# Fitting a minibinder to a Uma2 endonuclease

Let's begin with a tyrosine, an aromatic ring in a loop near the start of our target's chain. The target is a Uma2 family endonuclease from Sphingomonas, possibly a single domain of it, and its partner is a 68-residue minibinder. Every structure and outcome here is computed, not measured.

The target: MRTDPAYRKITADEFLAMDFNTDRRFELHDGVIVMMAGGSEAHAWVQGNLHVALRIVLKGSGCRPYGPDMAVRTSTTDIRYPDLSIHCGPRPDNDEAITALDAPVAIVEVLSPGTTTLDQGTKLEEFKALASVQAVAFVDPVNELVRTVSRHAGGGWIDTMFAARDLDFPFLGVTIPHAEIFAAD

The starting binder: MTKEEILERYEELVDKIDDQHEAQKEVLDEVAEKYPELADDPEFFKFLVGLQIELAIYFSEKMEEKNQ

Modelled complex:
């Protein structure tokens, strides 16, 4: 029927400039505002373990992890807040106006309760469309599994599928042992 | 359409389409189609933005009530 909606899509720039007047968190999906689901304790624990481990391993490399408050612009009508995004190159100098980045080299998503295979697939395709992205990892905090989808040098992507394994980004020289990801403390 | 009518339509669509995002897009499309003369009106755009936020919060609150 009609391929374009009758409503005007919100742009990423318009979204980033909005004041929602609430502590609820939103993303922009195909120009429409969607509320983010809250995370569980297990999600938060594993996200924290990963952030610390990545910050340590990447120190001095020119790359750094950002947590879930750093927006990633995946298109002119899409804004995501991944649990971790890794960005390389010099940090922007003292610019509080920067509220989104658009060239992550890697994304790490920690699964939340109710995350479906379809939801993972949609996020994966959005991140793969960014030319900068070399890998997208999914981490299951309940079953303690890791899946990584990485660009192949010969073209295409290699999907490891979920298994009990380390988080490995060879292009960054990063390996985070499984035991560190899921450490109890 | 009144806000009450929009919320009723959204609930119908959420029940029919097991996808909050698709239901929200459908409601927005239906509302915009009723007022094509307002397509370029900045106040109508502001209304549709506010509607998106209200629908997102409303759905979240309905799900919380179900999980009590």
């Amino acid at each position: 029927m009609r391929t374009d909606p009758a409503y005007r899509k919100i742009t990423a720039d318009e979204f980033l400039a909005m004041d929602f007047n609430t502590d609820r968190r939103f993303e922009l999906h195909d120009g429409v505002i969607v509320m983010m689901a809250g995370g569980s304790e297990a999600h938060a624990w594993v996200q924290g373990n990963l952030h610390v481990a990545l910050r340590i391993v990447l120190k001095g490399s020119g790359c750094r992890p950002y947590g879930p408050d750093m927006a990633v612009r995946t298109s002119t009508t899409d804004i995501r807040y991944p649990d971790l995004s890794i960005h390389c190159g010099p940090r922007p100098d003292n610019d509080e106006a920067i509220t989104a980045l658009d060239a992550p080299v890697a994304i790490v998503e920690v699964l939340s309760p109710g995350t479906t295979t379809l939801d993972q697939g949609t996020k994966l395709e959005e991140f793969k469309a960014l030319a900068s992205v070399q890998a997208v990892a999914f981490v299951d905090p309940v079953n303690e599994l890791v899946r990584t989808v990485s660009r192949h040098a010969g073209g295409g992507w290699i999907d490891t599928m979920f298994a009990a394994r380390d988080l490995d980004f060879p292009f960054l020289g990063v390996t985070i042992p499984h035991a560190e990801i899921f450490a109890a403390d | 359409m009144t806000k009450e009518e929009i919320l009723e339509r959204y609930e119908e669509l959420v029940d029919k389409i097991d996808d909050q995002h698709e239901a929200q897009k459908e409601v927005l499309d239906e509302v915009a189609e009723k007022y094509p003369e307002l397509a370029d009106d900045p106040e109508f755009f502001k209304f549709l933005v506010g509607l998106q936020i209200e629908l997102a919060i409303y759905f979240s609150e309905k799900m919380e009530e179900k999980n009590q």

That tyrosine is the target's Tyr7. The binder's second helix lies against it, while the third reaches the target's Ile10, Phe26 and Met35. We compare each candidate with the parent, the best design so far.

## Along the third helix

We start with V49Y and A56M, and the predicted effect is strongly negative. The binder's Tyr49 meets the target's Ile10 and Met18, as valine did. Its Met56 touches the target's Val34 and Met35 in place of Phe26, and contacts with the target's Phe26 and Arg24 disappear farther along. Perhaps the added bulk pushes the helix out of place.

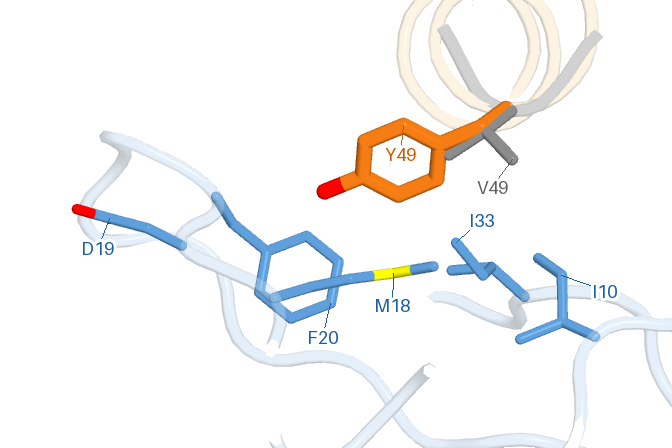
V49Y near the target's Ile10, Met18 and Phe20, with the old side chain gray, the new one orange and target residues blue. Each close-up shows one of several predicted models, with close polar atoms joined by dashes; the text counts only contacts that most of the models share.

L48F with E61K comes out behind in the prediction. The binder's Phe48 leans on the target's Tyr7, which leucine only grazed. But Lys61 gives up the glutamate's salt bridge to the target's Arg24, and that charge reversal may outweigh the new packing.

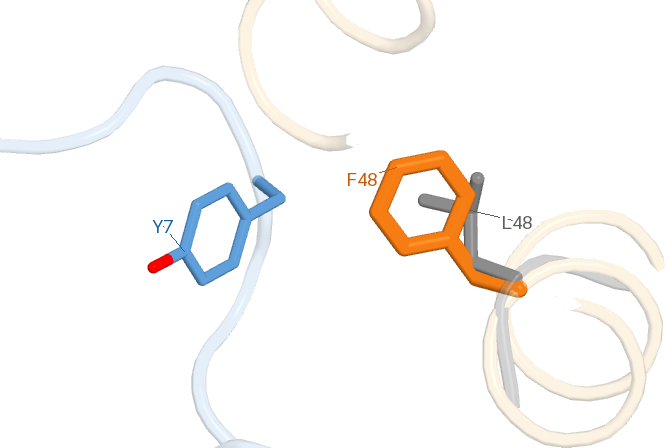
L48F beside the target's Tyr7.

## Around the target's Tyr7 and Val32

K25Y and F45Y together are expected to hurt. The binder's Tyr25 trades a salt bridge with the target's Asp30 for contact with Arg2 and a hydrogen bond to the His29 backbone. Its Tyr45 still lies against the target's Arg8 and Ile10, adding a hydrogen bond to Glu14, while the binder's Ser60 loses one to the target's Arg24. New hydrogen bonds do not guarantee a gain.

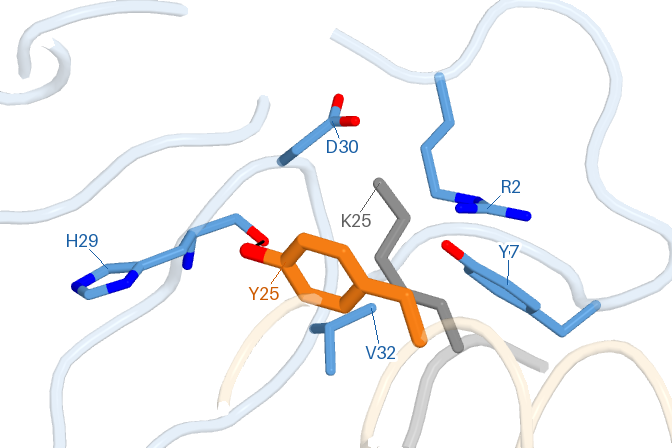
K25Y among the target's Arg2, His29, Asp30 and Val32.

Next, H21R with F45E scores far below the parent. The binder's Arg21 keeps the target's His29 but lets go of Val32 and Val34. Its Glu45 forms a salt bridge with the target's Arg8 and leaves Ile10. Both swaps replace a ring with a charge, plausibly a poor trade beside nonpolar surface.

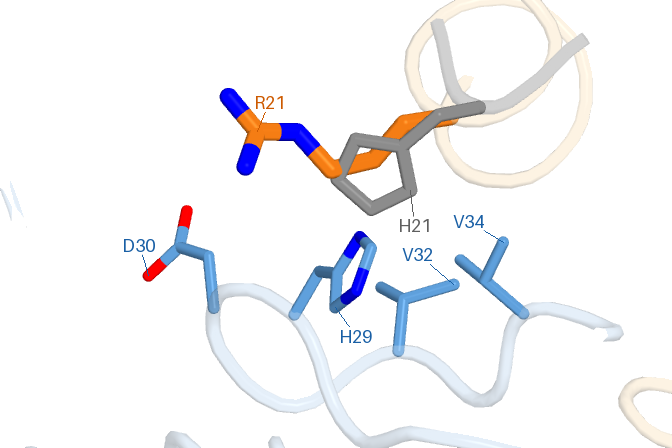
H21R near the target's His29, Val32 and Val34.

Q24W and F45Q are expected to reduce affinity sharply. The binder's Gln24 hydrogen-bonded to the backbone of the target's Ile33, whereas tryptophan merely brushes Val32. Its Gln45 leaves the target's Arg8 and Ile10. Although the binder's Gln20 takes over the backbone bond, neighboring contacts loosen too.

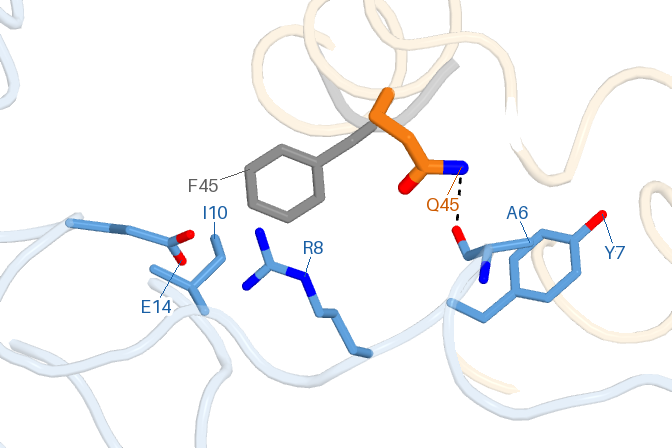
F45Q with the target's Ala6, Arg8 and Ile10.

Even the conservative pair L28V and D29E comes out far behind in the prediction. The binder's Leu28 spanned the target's Tyr7 and Val32, and valine, a carbon shorter, holds neither. Its Glu29 keeps the salt bridge to the target's Arg2 but drops the hydrogen bond to the Ala6 backbone. Side-chain length seems to matter here.

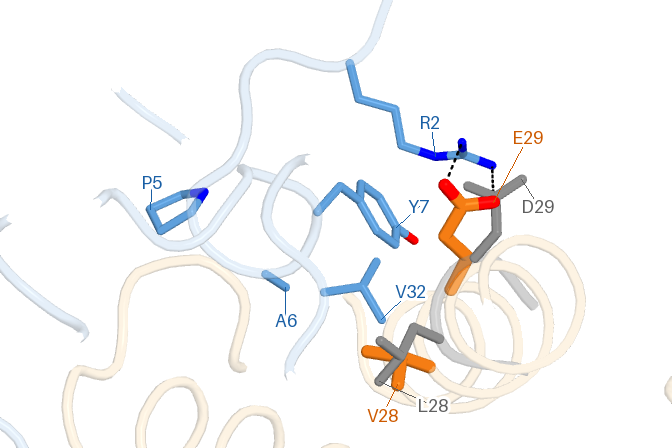
L28V and D29E facing the target's Arg2, Ala6, Tyr7 and Val32.

## The patch around the target's Phe26

With I53M and I57F, the predicted effect is about neutral, so the parent stays. The binder's Met53 adds the target's Phe26 to its contacts, and its Phe57 spreads from Phe26 onto Thr22, Arg24 and Met35. The binder's Glu61 loses its salt bridge, which may cancel the extra packing.

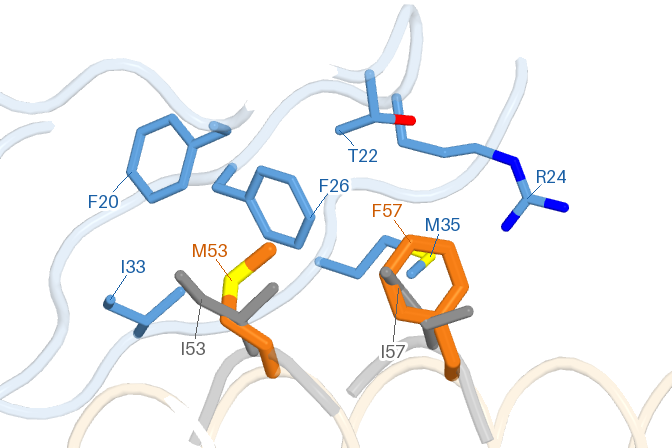
I53M and I57F near the target's Phe20, Arg24, Phe26 and Met35.

Q52R with I53P scores far below the parent. The binder's Gln52 bonded to the target's Ile33 backbone, and its Ile53 rested on the target's Phe20 and Ile33. Now the complex cannot be modelled reliably, so we have no new contacts to read. Proline lacks the backbone NH a helix needs, making it a suspect.

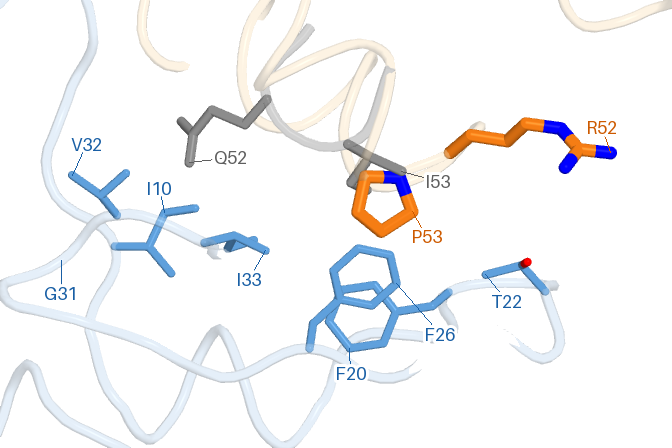
Q52R and I53P near the target's Phe20, Val32 and Ile33.

Pair F45V with I57F, and the predicted effect is strongly negative. The binder's Phe57 makes the same contacts as before, and the Glu61 salt bridge again goes. Its Val45 loses the target's Ile10 and hardly reaches Arg8. Since I57F was tolerated alongside I53M, the lost ring is the likelier cause, though Met53 may have compensated earlier.

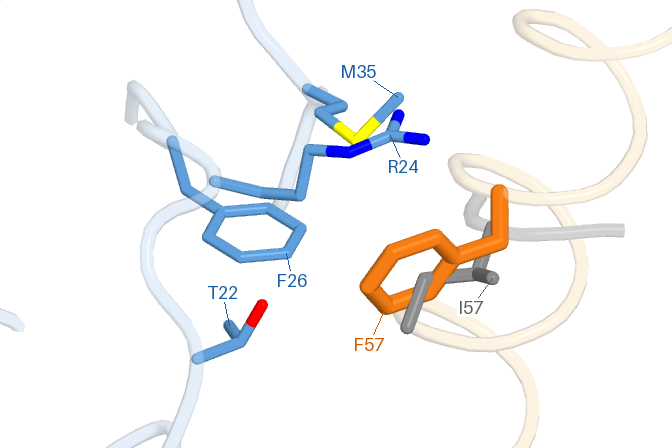
I57F against the target's Thr22, Arg24, Phe26 and Met35.

L28S and I57V are expected to hurt badly. The binder's Val57 touches the target's Arg24 and Met35 as well as Phe26, but its Ser60 loses a hydrogen bond. Its Ser28 retains the target's Tyr7 without Val32, again suggesting that this position needs leucine's reach.

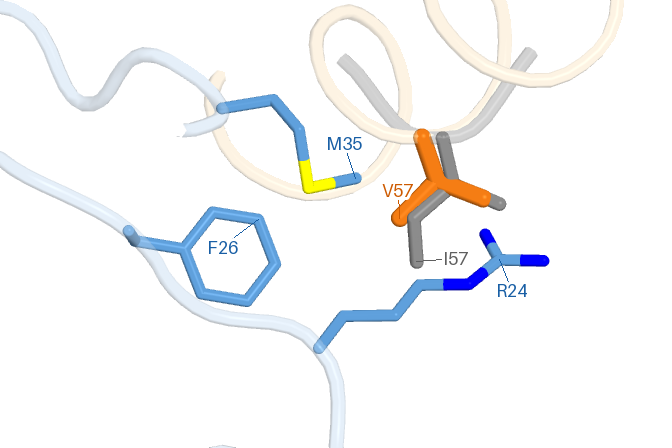
I57V beside the target's Arg24, Phe26 and Met35.

F45L with A56E comes out behind in the prediction. The binder's Leu45 only skims the target's Arg8. Its Glu56 gains a hydrogen bond to the target's Met35 backbone, yet binder positions 56 and 57 both lose the target's Phe26, as they did with Met56. Room there may be limited.

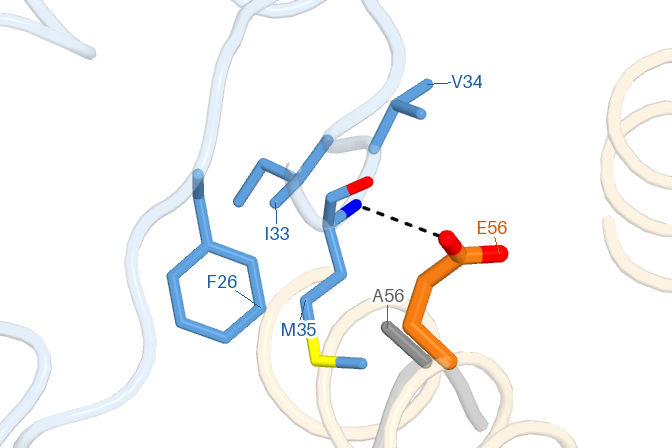
A56E near the target's Phe26, Val34 and Met35.

## The target's Arg2 and His29

K25R and D29N are expected to enhance affinity, and this candidate becomes the parent. The binder's Arg25 leaves the target's Asp30 and Val32 for Tyr7. Its Asn29 keeps the hydrogen bond to the target's Ala6 backbone and adds contact with Pro5, while the binder's Glu26 takes over the salt bridge to the target's Arg2. A closer fit to this loop may offset the losses, but we cannot credit either swap alone.

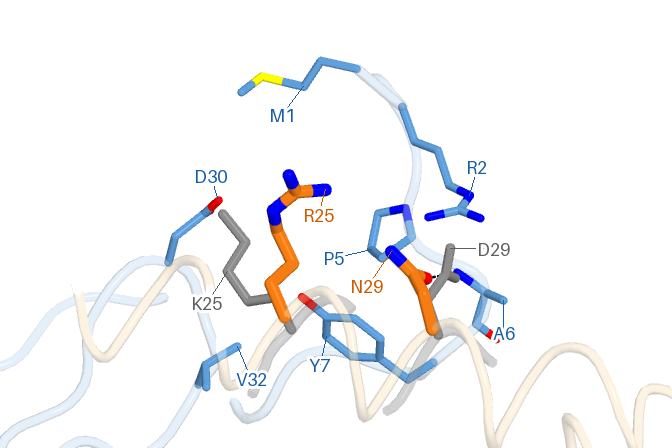
K25R and D29N with the target's Arg2, Pro5, Ala6 and Tyr7.

H21Y with F59W scores above that parent, and both swaps carry forward. The binder's Tyr21 keeps the target's His29 and Val32, exchanging a hydrogen bond to the His29 backbone for one to Asp30. The binder's Glu22 now pairs with the target's Arg2 in place of Glu26. Trp59, like the phenylalanine before it, makes no lasting target contact, so the tyrosine is the more visible explanation, though an unproven one.

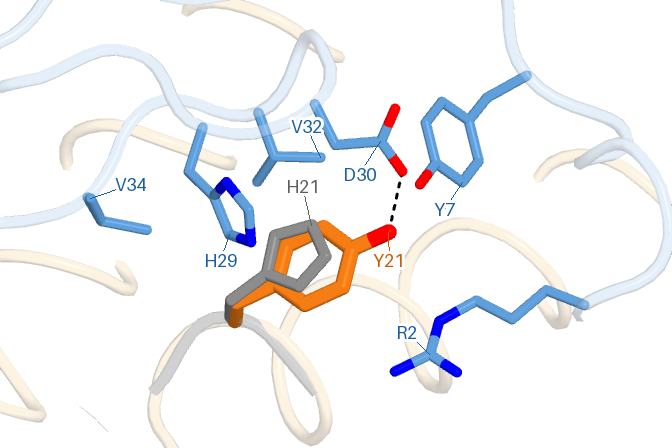
H21Y among the target's His29, Asp30 and Val32.

For E22A with F45M, the predicted effect is negative. The binder's Ala22 cannot make the salt bridge to the target's Arg2, and its Met45 slips off the target's Ile10, scarcely meeting Arg8. Either loss could be responsible.

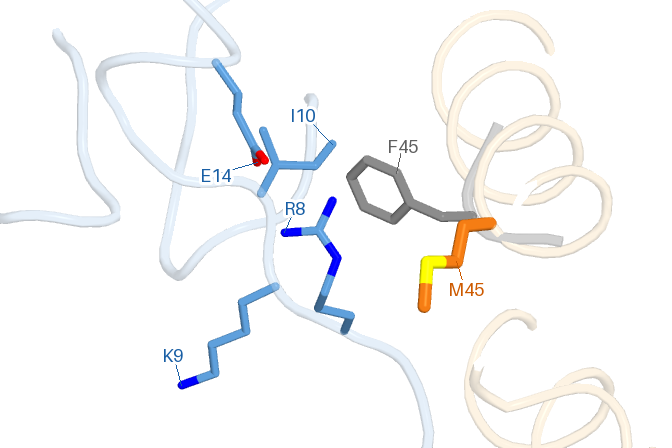
F45M near the target's Arg8 and Ile10.

## Beside the target's Met35

Y10F and S60N are expected to help, giving us a new parent. Binder position 10 has no stable target contact with either ring, and Asn60 sits against the target's Met35 just as serine did. The binder's Gln20 and Ile57 actually lose packing there. The contacts do not explain this gain.

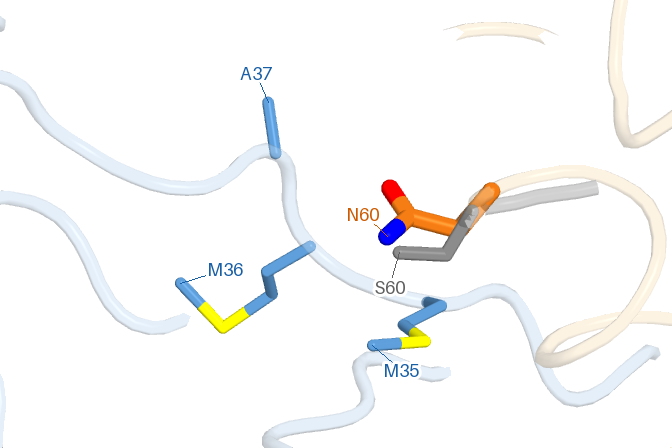
S60N beside the target's Met35, Met36 and Ala37.

## What this target wants

That candidate is our best overall, carrying Y10F, H21Y, K25R, D29N, F59W and S60N. It comes out far ahead of the start in the prediction, with a confidently modelled interface.

Its sequence: MTKEEILERFEELVDKIDDQYEAQREVLNEVAEKYPELADDPEFFKFLVGLQIELAIYWNEKMEEKNQ

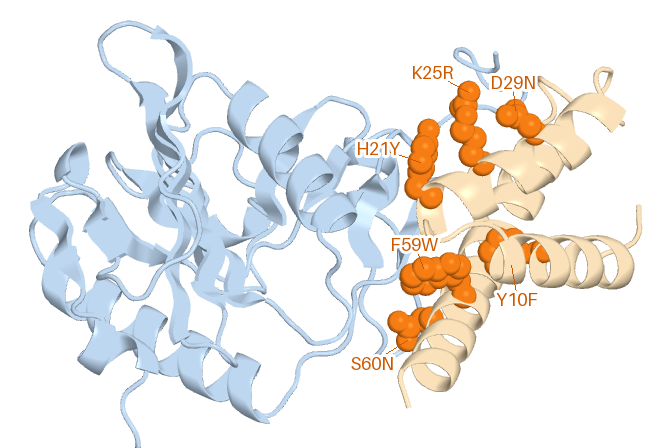
The final complex, with the target pale blue, the binder pale orange and side chains changed from the start as orange spheres.

Remember that swaps came in pairs, so advice on single positions is inference. The predictions favor a nonpolar center on the binder: Leu28 spanning the target's Tyr7 and Val32, Phe45 over the target's Arg8 and Ile10, a compact Val49, and Ile53, a small Ala56 and Ile57 around the target's Phe26.

Around that center, they favor the binder's Gln24 and Gln52 bonding to the target's Ile33 backbone, Tyr21 reaching the target's Asp30, and Arg25 and Asn29 against the target's Tyr7 loop. Binder glutamates suit the target's Arg2 and Arg24.

They disfavor shortening the binder's Leu28, enlarging its Ala56, reversing the charge at 61 or putting proline in the third helix. And every candidate that replaces the binder's Phe45 falls behind in the prediction, so that ring is one to keep.